Mutating an antibody against a DUF551 domain-containing protein

The starting design is an antibody Fv set against a DUF551 domain-containing protein from Pseudomonadota. Nothing here is measured: both the structures and the outcomes are computed predictions.

Target: MNSWQPIATAPKDGTEILLFRSACVLDGEAVASRVTSGAWIEWQKTASEYHGTTGEYLGTSVQDEGASWMSWDGGFRYDAPPTHWMPLPDGPAQPPAMTGRESPE

Starting design, numbered sequentially along each chain: VH: QVQLQESGPGLVEPSGTLSLTCAVSGGATIDDFWWTWVRQTPGTGLEWIGEINDKGKTNYNPSLKSRVTISVDKSKNQFSLKLSSVIAADTAAYYCAREVLPFSLFDYWGQGTLVTVSS VL: DIQMTQSPSSLSASVGDRVSITCRASQNIGIYLNWYQQKPGKAPKLLINAASNLQSGVPSRVSGSGSGTDFTLTISSLQSEDFATYYCQQTYNDPFTFGQGTKVEIK

Computed backbone of the complex, before any changes:
Amino acid sequence: MNSWQPIATAPKDGTEILLFRSACVLDGEAVASRVTSGAWIEWQKTASEYHGTTGEYLGTSVQDEGASWMSWDGGFRYDAPPTHWMPLPDGPAQPPAMTGRESPE
Amino acid sequence: QVQLQESGPGLVEPSGTLSLTCAVSGGATIDDFWWTWVRQTPGTGLEWIGEINDKGKTNYNPSLKSRVTISVDKSKNQFSLKLSSVIAADTAAYYCAREVLPFSLFDYWGQGTLVTVSS
Amino acid sequence: DIQMTQSPSSLSASVGDRVSITCRASQNIGIYLNWYQQKPGKAPKLLINAASNLQSGVPSRVSGSGSGTDFTLTISSLQSEDFATYYCQQTYNDPFTFGQGTKVEIK
């Protein structure tokens, strides 16, 4: 039986999992619970670099970096992160193919 | 609750330097965030000026880069904007804001301060 | 620079109306799109980050959707406090840029 586990035990290796945030109150407003799929994603903030005198483009530089739980549907709020996780479930069982029926030739 | 407040002169002469400070309070510190300046006019709308992080790294709008300096004073929990060689087009409401990664959202803003460039 | 174009520039509506504001980016920005509300004489207030994530304290009648180049802010049942100007902002690449705004006025 799959069950929800505390987010602290979740894999942080990029494996896609189900993410849950409990219903909560933020700044006096009720916020509904949320279920989606996502992963722990490392991210970088970059900026374009230009030569101070000539204006020549010099490439990009990494200005900051971090990691967070990110989901395909736009993610969790930064101030209301997921609280629990579980592995993605298998899809529904497929009916057996109808290979035992004779088809017209 | 996080609060930001701009301060500085509301009137600057042409070719002078616009100088503003943003004080951060309400249980927030400069650490672990980026801090940004934005200005607004009816003609240009909202315009991002630039940003600084707690380690002093800066990024500036290329259109203003030659005239802009943003700095941070962690001991005073403040960051500042200097815009040199001002012209009439620099007349605007100036806002400071906190920037949260990775999406660079500006979740807390100062009240804004009007700066007029006039002779 | 990535240009952000909002539609419409203004609209008139009554309390209880459903309104939608669109924002189009000049290139794919993924979900790096934020929405702000601004009332006269006040700073912008963040409503939505990452295209769809509602900020704390923002009523559930406000929602955001979209990805890539086309984004929509929807207010499902307009209230008197929703009459304001709304801005989208891309944060995919520097310089960060805002749409020109959409003014929502009382009919």

Heavy E51 and E99 form salt bridges with target K45, while heavy W34 and L101 pack against it. Heavy P102 and F103 rest on target W43 and M70, and the light chain's CDR-L2 loop hydrogen-bonds along the target's stretch from D73 to R77.

Q: Suppose heavy P102V+F103P is introduced. What happens to binding?

A: It probably weakens. The original pair covers target W43 and M70, and the candidate has no reliable pose. Moving the rigid proline one place along may reshape CDR-H3.

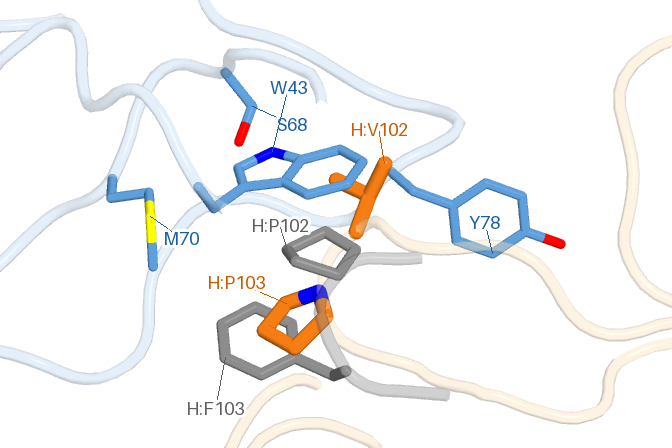
Heavy P102V+F103P on the earlier pose near target W43 and M70, with old side chains gray, new ones orange and target residues blue. These views use one predicted model apiece and draw its polar contacts as dashes; the text goes by what most predictions agree on, which may be fewer bonds.

Q: Does the heavy P102L+F103L candidate hold the target more tightly?

A: Seemingly not; its predicted grip loosens sharply, and its placement is uncertain. Leucines are hydrophobic enough for target W43 and M70, so the likelier problem is losing the backbone constraint of heavy P102.

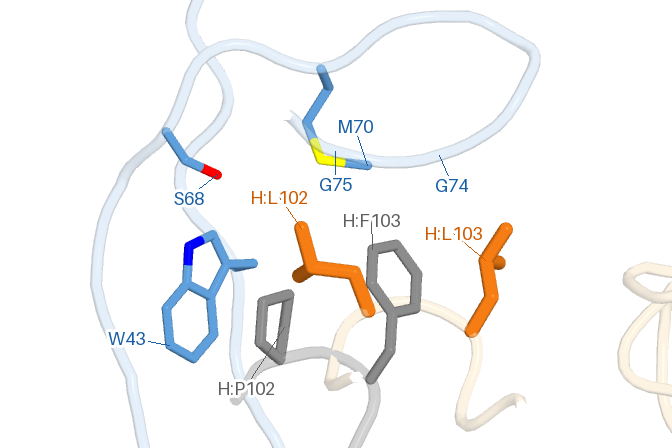
Heavy P102L+F103L near target W43 and M70.

Q: If the running best acquires heavy R98Y + light A50G, which way does binding move?

A: Far downward, most likely. The old residues only graze target Y78 and G74, and no dependable pose emerges, so the contacts do not explain the drop.

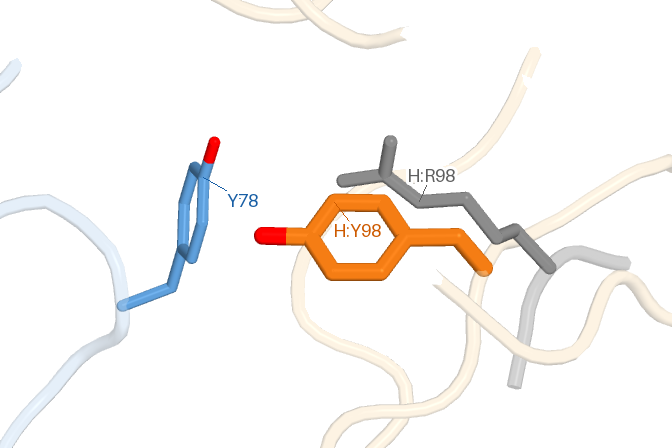
Heavy R98Y near target Y78.

Q: Would heavy F33Y+L101P+L105P compromise the hold?

A: Yes, it likely would. Heavy Y33 gains hydrogen bonds to target R77 and D79 and packs against Y78. However, heavy P101 keeps only target W43, giving up leucine's contacts with K45 and D64, and heavy P105 loses a faint touch on target Y78. The lost packing may outweigh the gains.

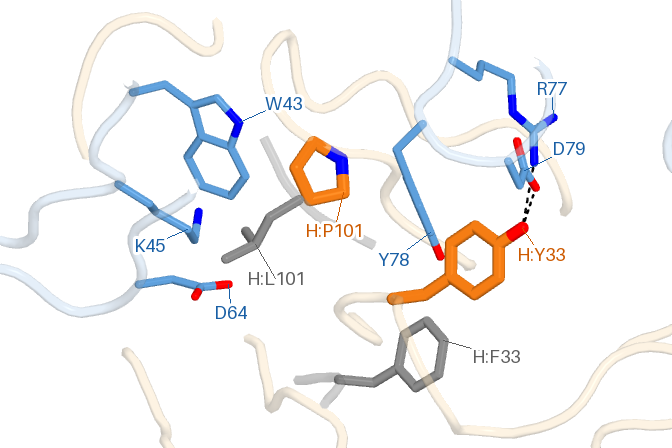
Heavy L101P+F33Y near target W43, K45, D64, R77 and D79.

Q: Does heavy W34T+N59K make the binder stick better?

A: No, predicted binding is much worse, with no trustworthy pose. Heavy W34 lies against target K45, Q63 and D64 and hydrogen-bonds to D64, while heavy N59 meets target A47 and Q63. Threonine is probably too small to replace the ring, though lysine may share the blame.

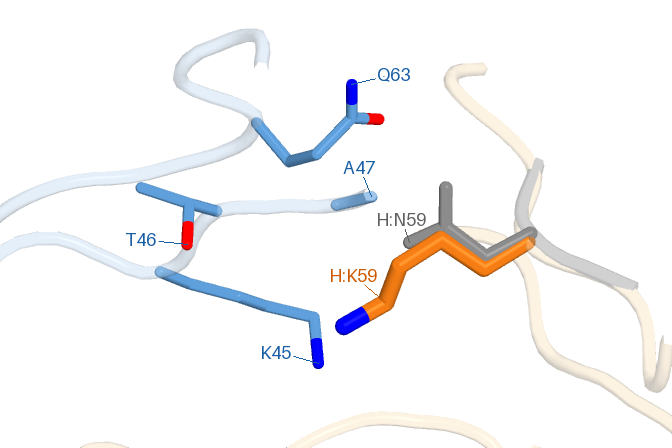
Heavy N59K on the earlier pose near target A47 and Q63.

Q: Suppose heavy W34N+V100M is introduced. What happens to binding?

A: It probably weakens. The tryptophan is removed again, along with the valine resting on target Y78, and the candidate cannot be placed reliably. This adds to the suspicion that the broad ring matters.

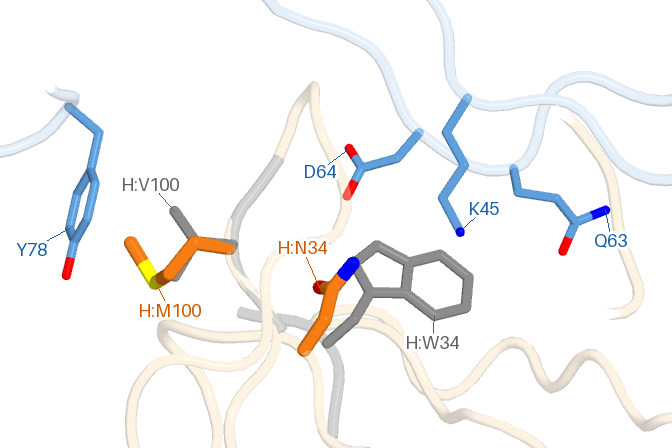
Heavy W34N+V100M on the earlier pose near target K45, Q63, D64 and Y78.

Q: Does heavy E99F + light L54I give a tighter grip?

A: Seemingly not; the modelled grip loosens and the pose is unresolved. Phenylalanine cannot replace heavy E99's salt bridge to target K45. Light L54 bonds to target R77 through its backbone, which isoleucine shares, so the lost charge is the likelier cause.

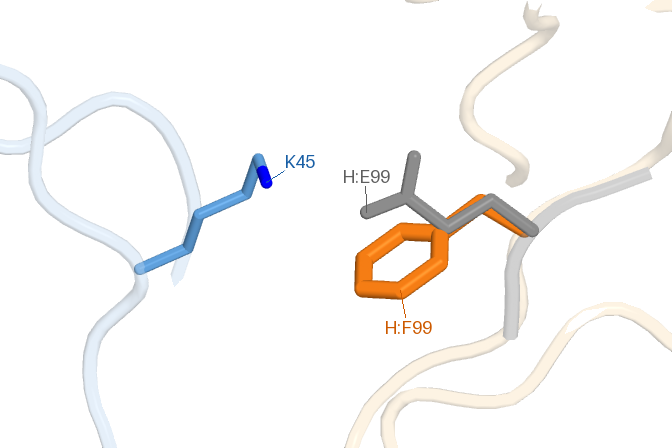
Heavy E99F on the earlier pose near target K45.

Q: If the running best acquires heavy N59R+L105I, which way does binding move?

A: Upward, most likely, and this becomes the running best. Where asparagine meets target A47 and Q63, the longer, positive arginine keeps Q63 and reaches E49 for a salt bridge. Heavy I105 makes no steady contact. The pose also shifts, bringing heavy V2 to target D27 and heavy F33 to target R77 while light N53 loses its bond to target G74, so the bridge may be only part of the gain.

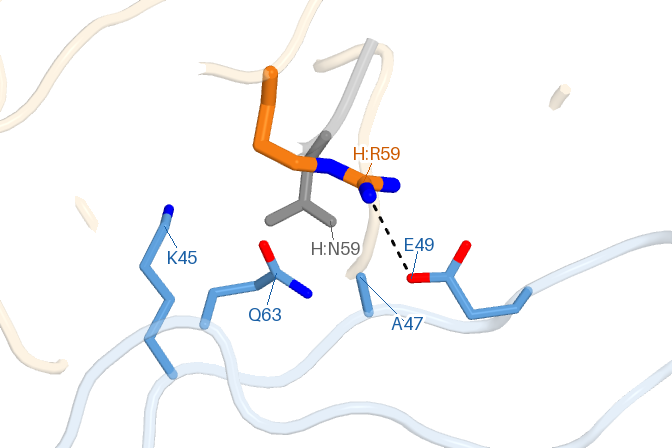
Heavy N59R near target A47, E49 and Q63.

Q: Would heavy F33D+L101M + light D94A compromise the hold?

A: Yes, it likely would. Heavy D33 turns packing on target R77 into a salt bridge, and light A94 gains backbone bonds to target T46 and S48. Yet heavy M101 loses target D64, heavy W34 loses target Q63, and heavy V2 loses its bond to target D27. New contacts apparently fail to repay those losses.

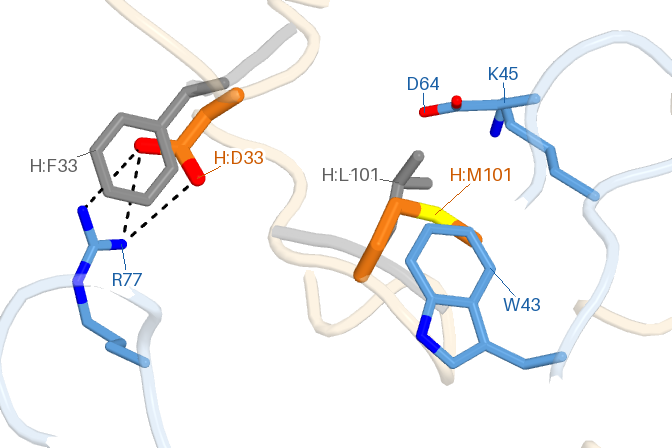
Heavy L101M+F33D near target W43, K45, D64 and R77.

Q: Does light N93I+D94A make the binder stick better?

A: No, computed binding is much worse, and no clear pose remains. Light N93 hydrogen-bonds to the backbone of target S48, whereas light D94 only brushes target A47. Isoleucine's side chain cannot make that bond, which may be the cost.

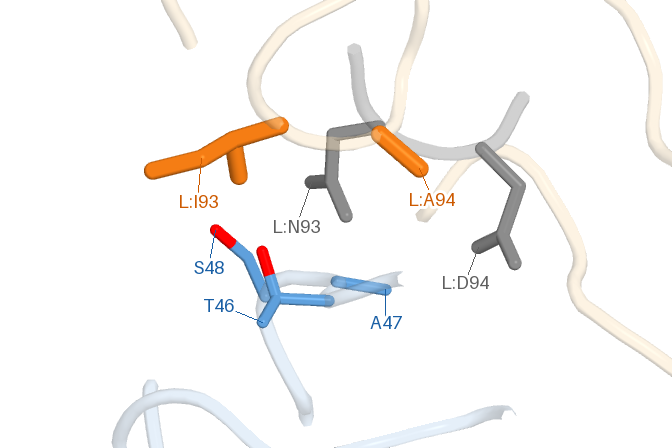
Light N93I+D94A near target T46, A47 and S48.

Q: Suppose heavy R59I + light Y92H is introduced. What happens to binding?

A: Probably little changes, and the running best stays. Isoleucine gives up the bridge to target E49 but packs against A47 and Q63; neither residue at light 92 makes steady contact. The pose shifts, trading contacts near target D27, R77 and Y78. The bridge therefore seems replaceable.

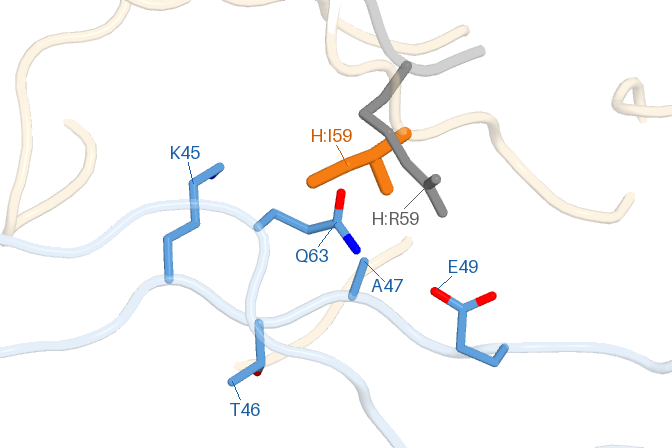
Heavy R59I near target A47, E49 and Q63.

Q: Does heavy G26I + light N93S give a tighter grip?

A: Seemingly not; the predicted grip loosens greatly, leaving the pose in doubt. Heavy G26 skims target D27 and G28, where isoleucine may not fit, and serine may be too short to keep light N93's bond to target S48.

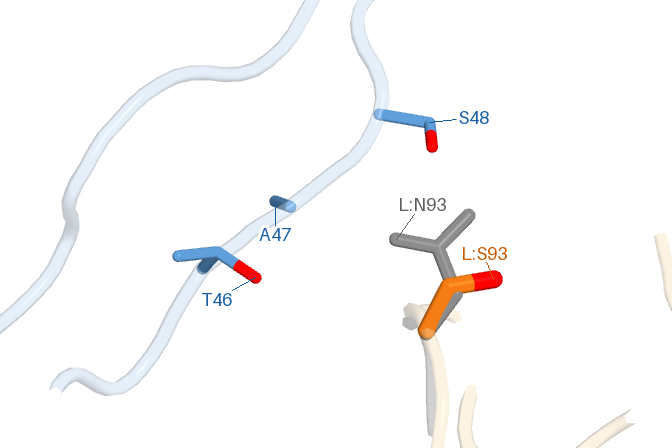
Light N93S on the earlier pose near target S48.

Q: If the running best acquires heavy F33D+F103L + light N53G, which way does binding move?

A: Upward, most likely, and all three carry forward. Heavy D33 replaces ring packing with a salt bridge to target R77, and heavy L103 settles against target M70, which phenylalanine by now only grazes. Light G53 drops faint contacts with target W72 and G74. Both heavy mutations appear earlier in losing candidates, suggesting that their companions or the surrounding design cause those losses.

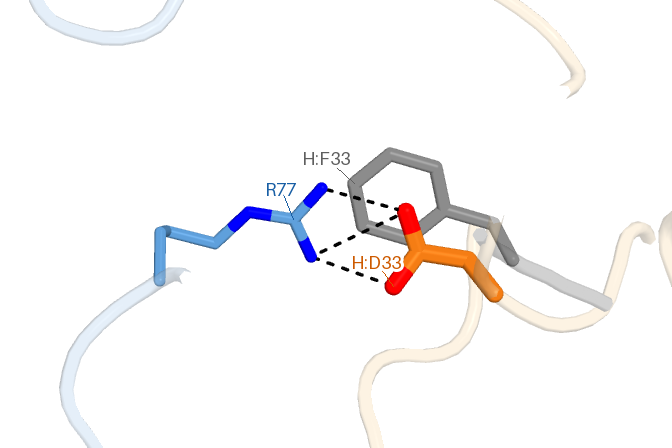
Heavy F33D near target R77.

Q: Would heavy D32F+D33E+L101Q compromise the hold?

A: Yes, likely severely, with no credible pose. The old residues respectively touch target Y78, bridge to R77, and pack against W43, K45 and D64. Polar glutamine may suit that last patch poorly, but the three effects cannot be separated.

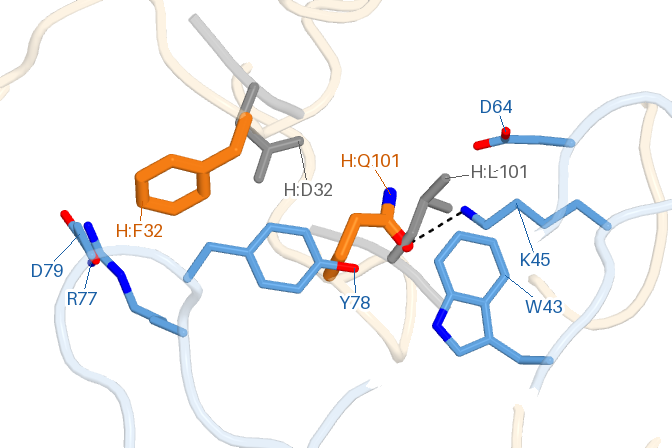
Heavy L101Q+D32F near target W43, K45, D64 and Y78.

Q: Does heavy W34Q+Y108K + light N93Y make the binder stick better?

A: No, expected binding is far worse, and the placement is unreliable. Three contacts are put at risk together: heavy W34 around target D64, heavy Y108 against target D27, and light N93's hydrogen bonding to target S48. Any could contribute.

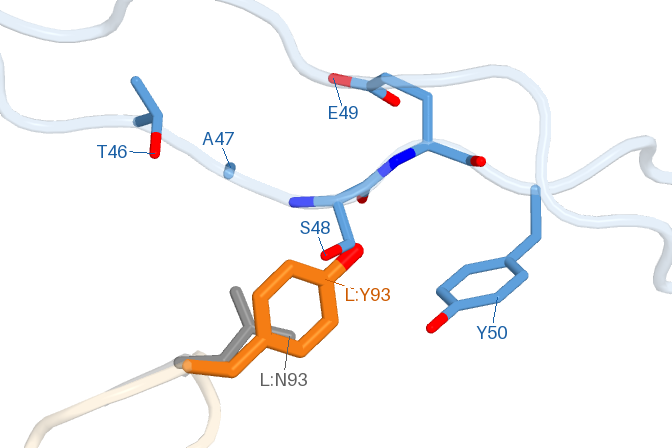
Light N93Y on the earlier pose near target S48, E49 and Y50.

Q: Suppose heavy D32G + light G53L is introduced. What happens to binding?

A: It likely improves, and both join the running best. Heavy G32 gives up aspartate's packing on target Y78, while light L53 reaches target D73, where glycine offers no steady contact. The added packing may help, as may glycine's flexibility in CDR-H1.

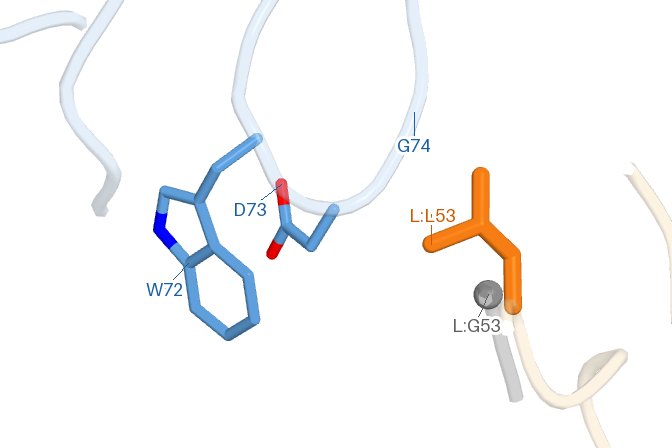
Light G53L near target W72, D73 and G74.

Q: Does heavy R59S + light F96W give a tighter grip?

A: Seemingly not; the modelled grip loosens. Serine loses both target E49 and Q63 and only brushes A47, while either ring at light 96 merely grazes target K45. Since isoleucine at heavy 59 keeps target Q63 and is tolerated, serine may simply be too small.

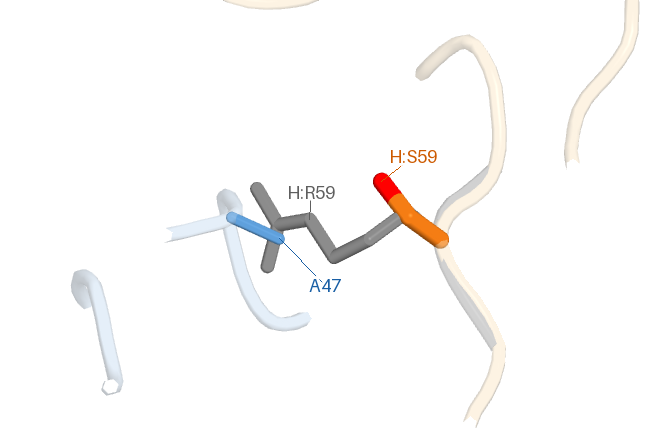
Heavy R59S near target A47, with the old binder laid onto the new pose.

The best design overall carries heavy D32G+F33D+N59R+F103L+L105I and light N53L. It is predicted to bind far better than the start, with a confidently modelled interface.

Final design: VH: QVQLQESGPGLVEPSGTLSLTCAVSGGATIDGDWWTWVRQTPGTGLEWIGEINDKGKTRYNPSLKSRVTISVDKSKNQFSLKLSSVIAADTAAYYCAREVLPLSIFDYWGQGTLVTVSS VL: DIQMTQSPSSLSASVGDRVSITCRASQNIGIYLNWYQQKPGKAPKLLINAASLLQSGVPSRVSGSGSGTDFTLTISSLQSEDFATYYCQQTYNDPFTFGQGTKVEIK

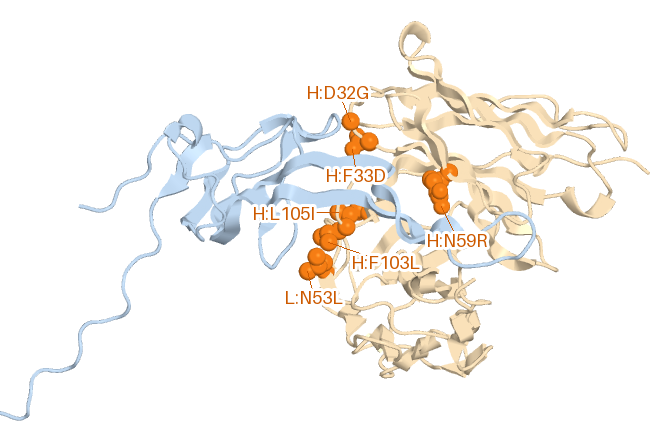
The final complex, with the target pale blue, the binder pale orange and side chains that differ from the start as orange spheres.

The predictions favor surrounding target K45 with acids at heavy 51 and 99, tryptophan at heavy 34 and leucine at heavy 101, matching both its charged tip and its hydrocarbon stem. Beside these, they favor proline at heavy 102 and leucine at heavy 103 over the target's W43 and M70 patch.

Further out, they favor aspartate at heavy 33 facing target R77, arginine or isoleucine at heavy 59 against target Q63, leucine at light 53 against target D73, and keeping asparagine at light 93. They disfavor shrinking heavy W34, removing the charge of heavy E99, or replacing heavy L101 or P102. Because every candidate combines mutations, each of these single-position preferences remains an inference.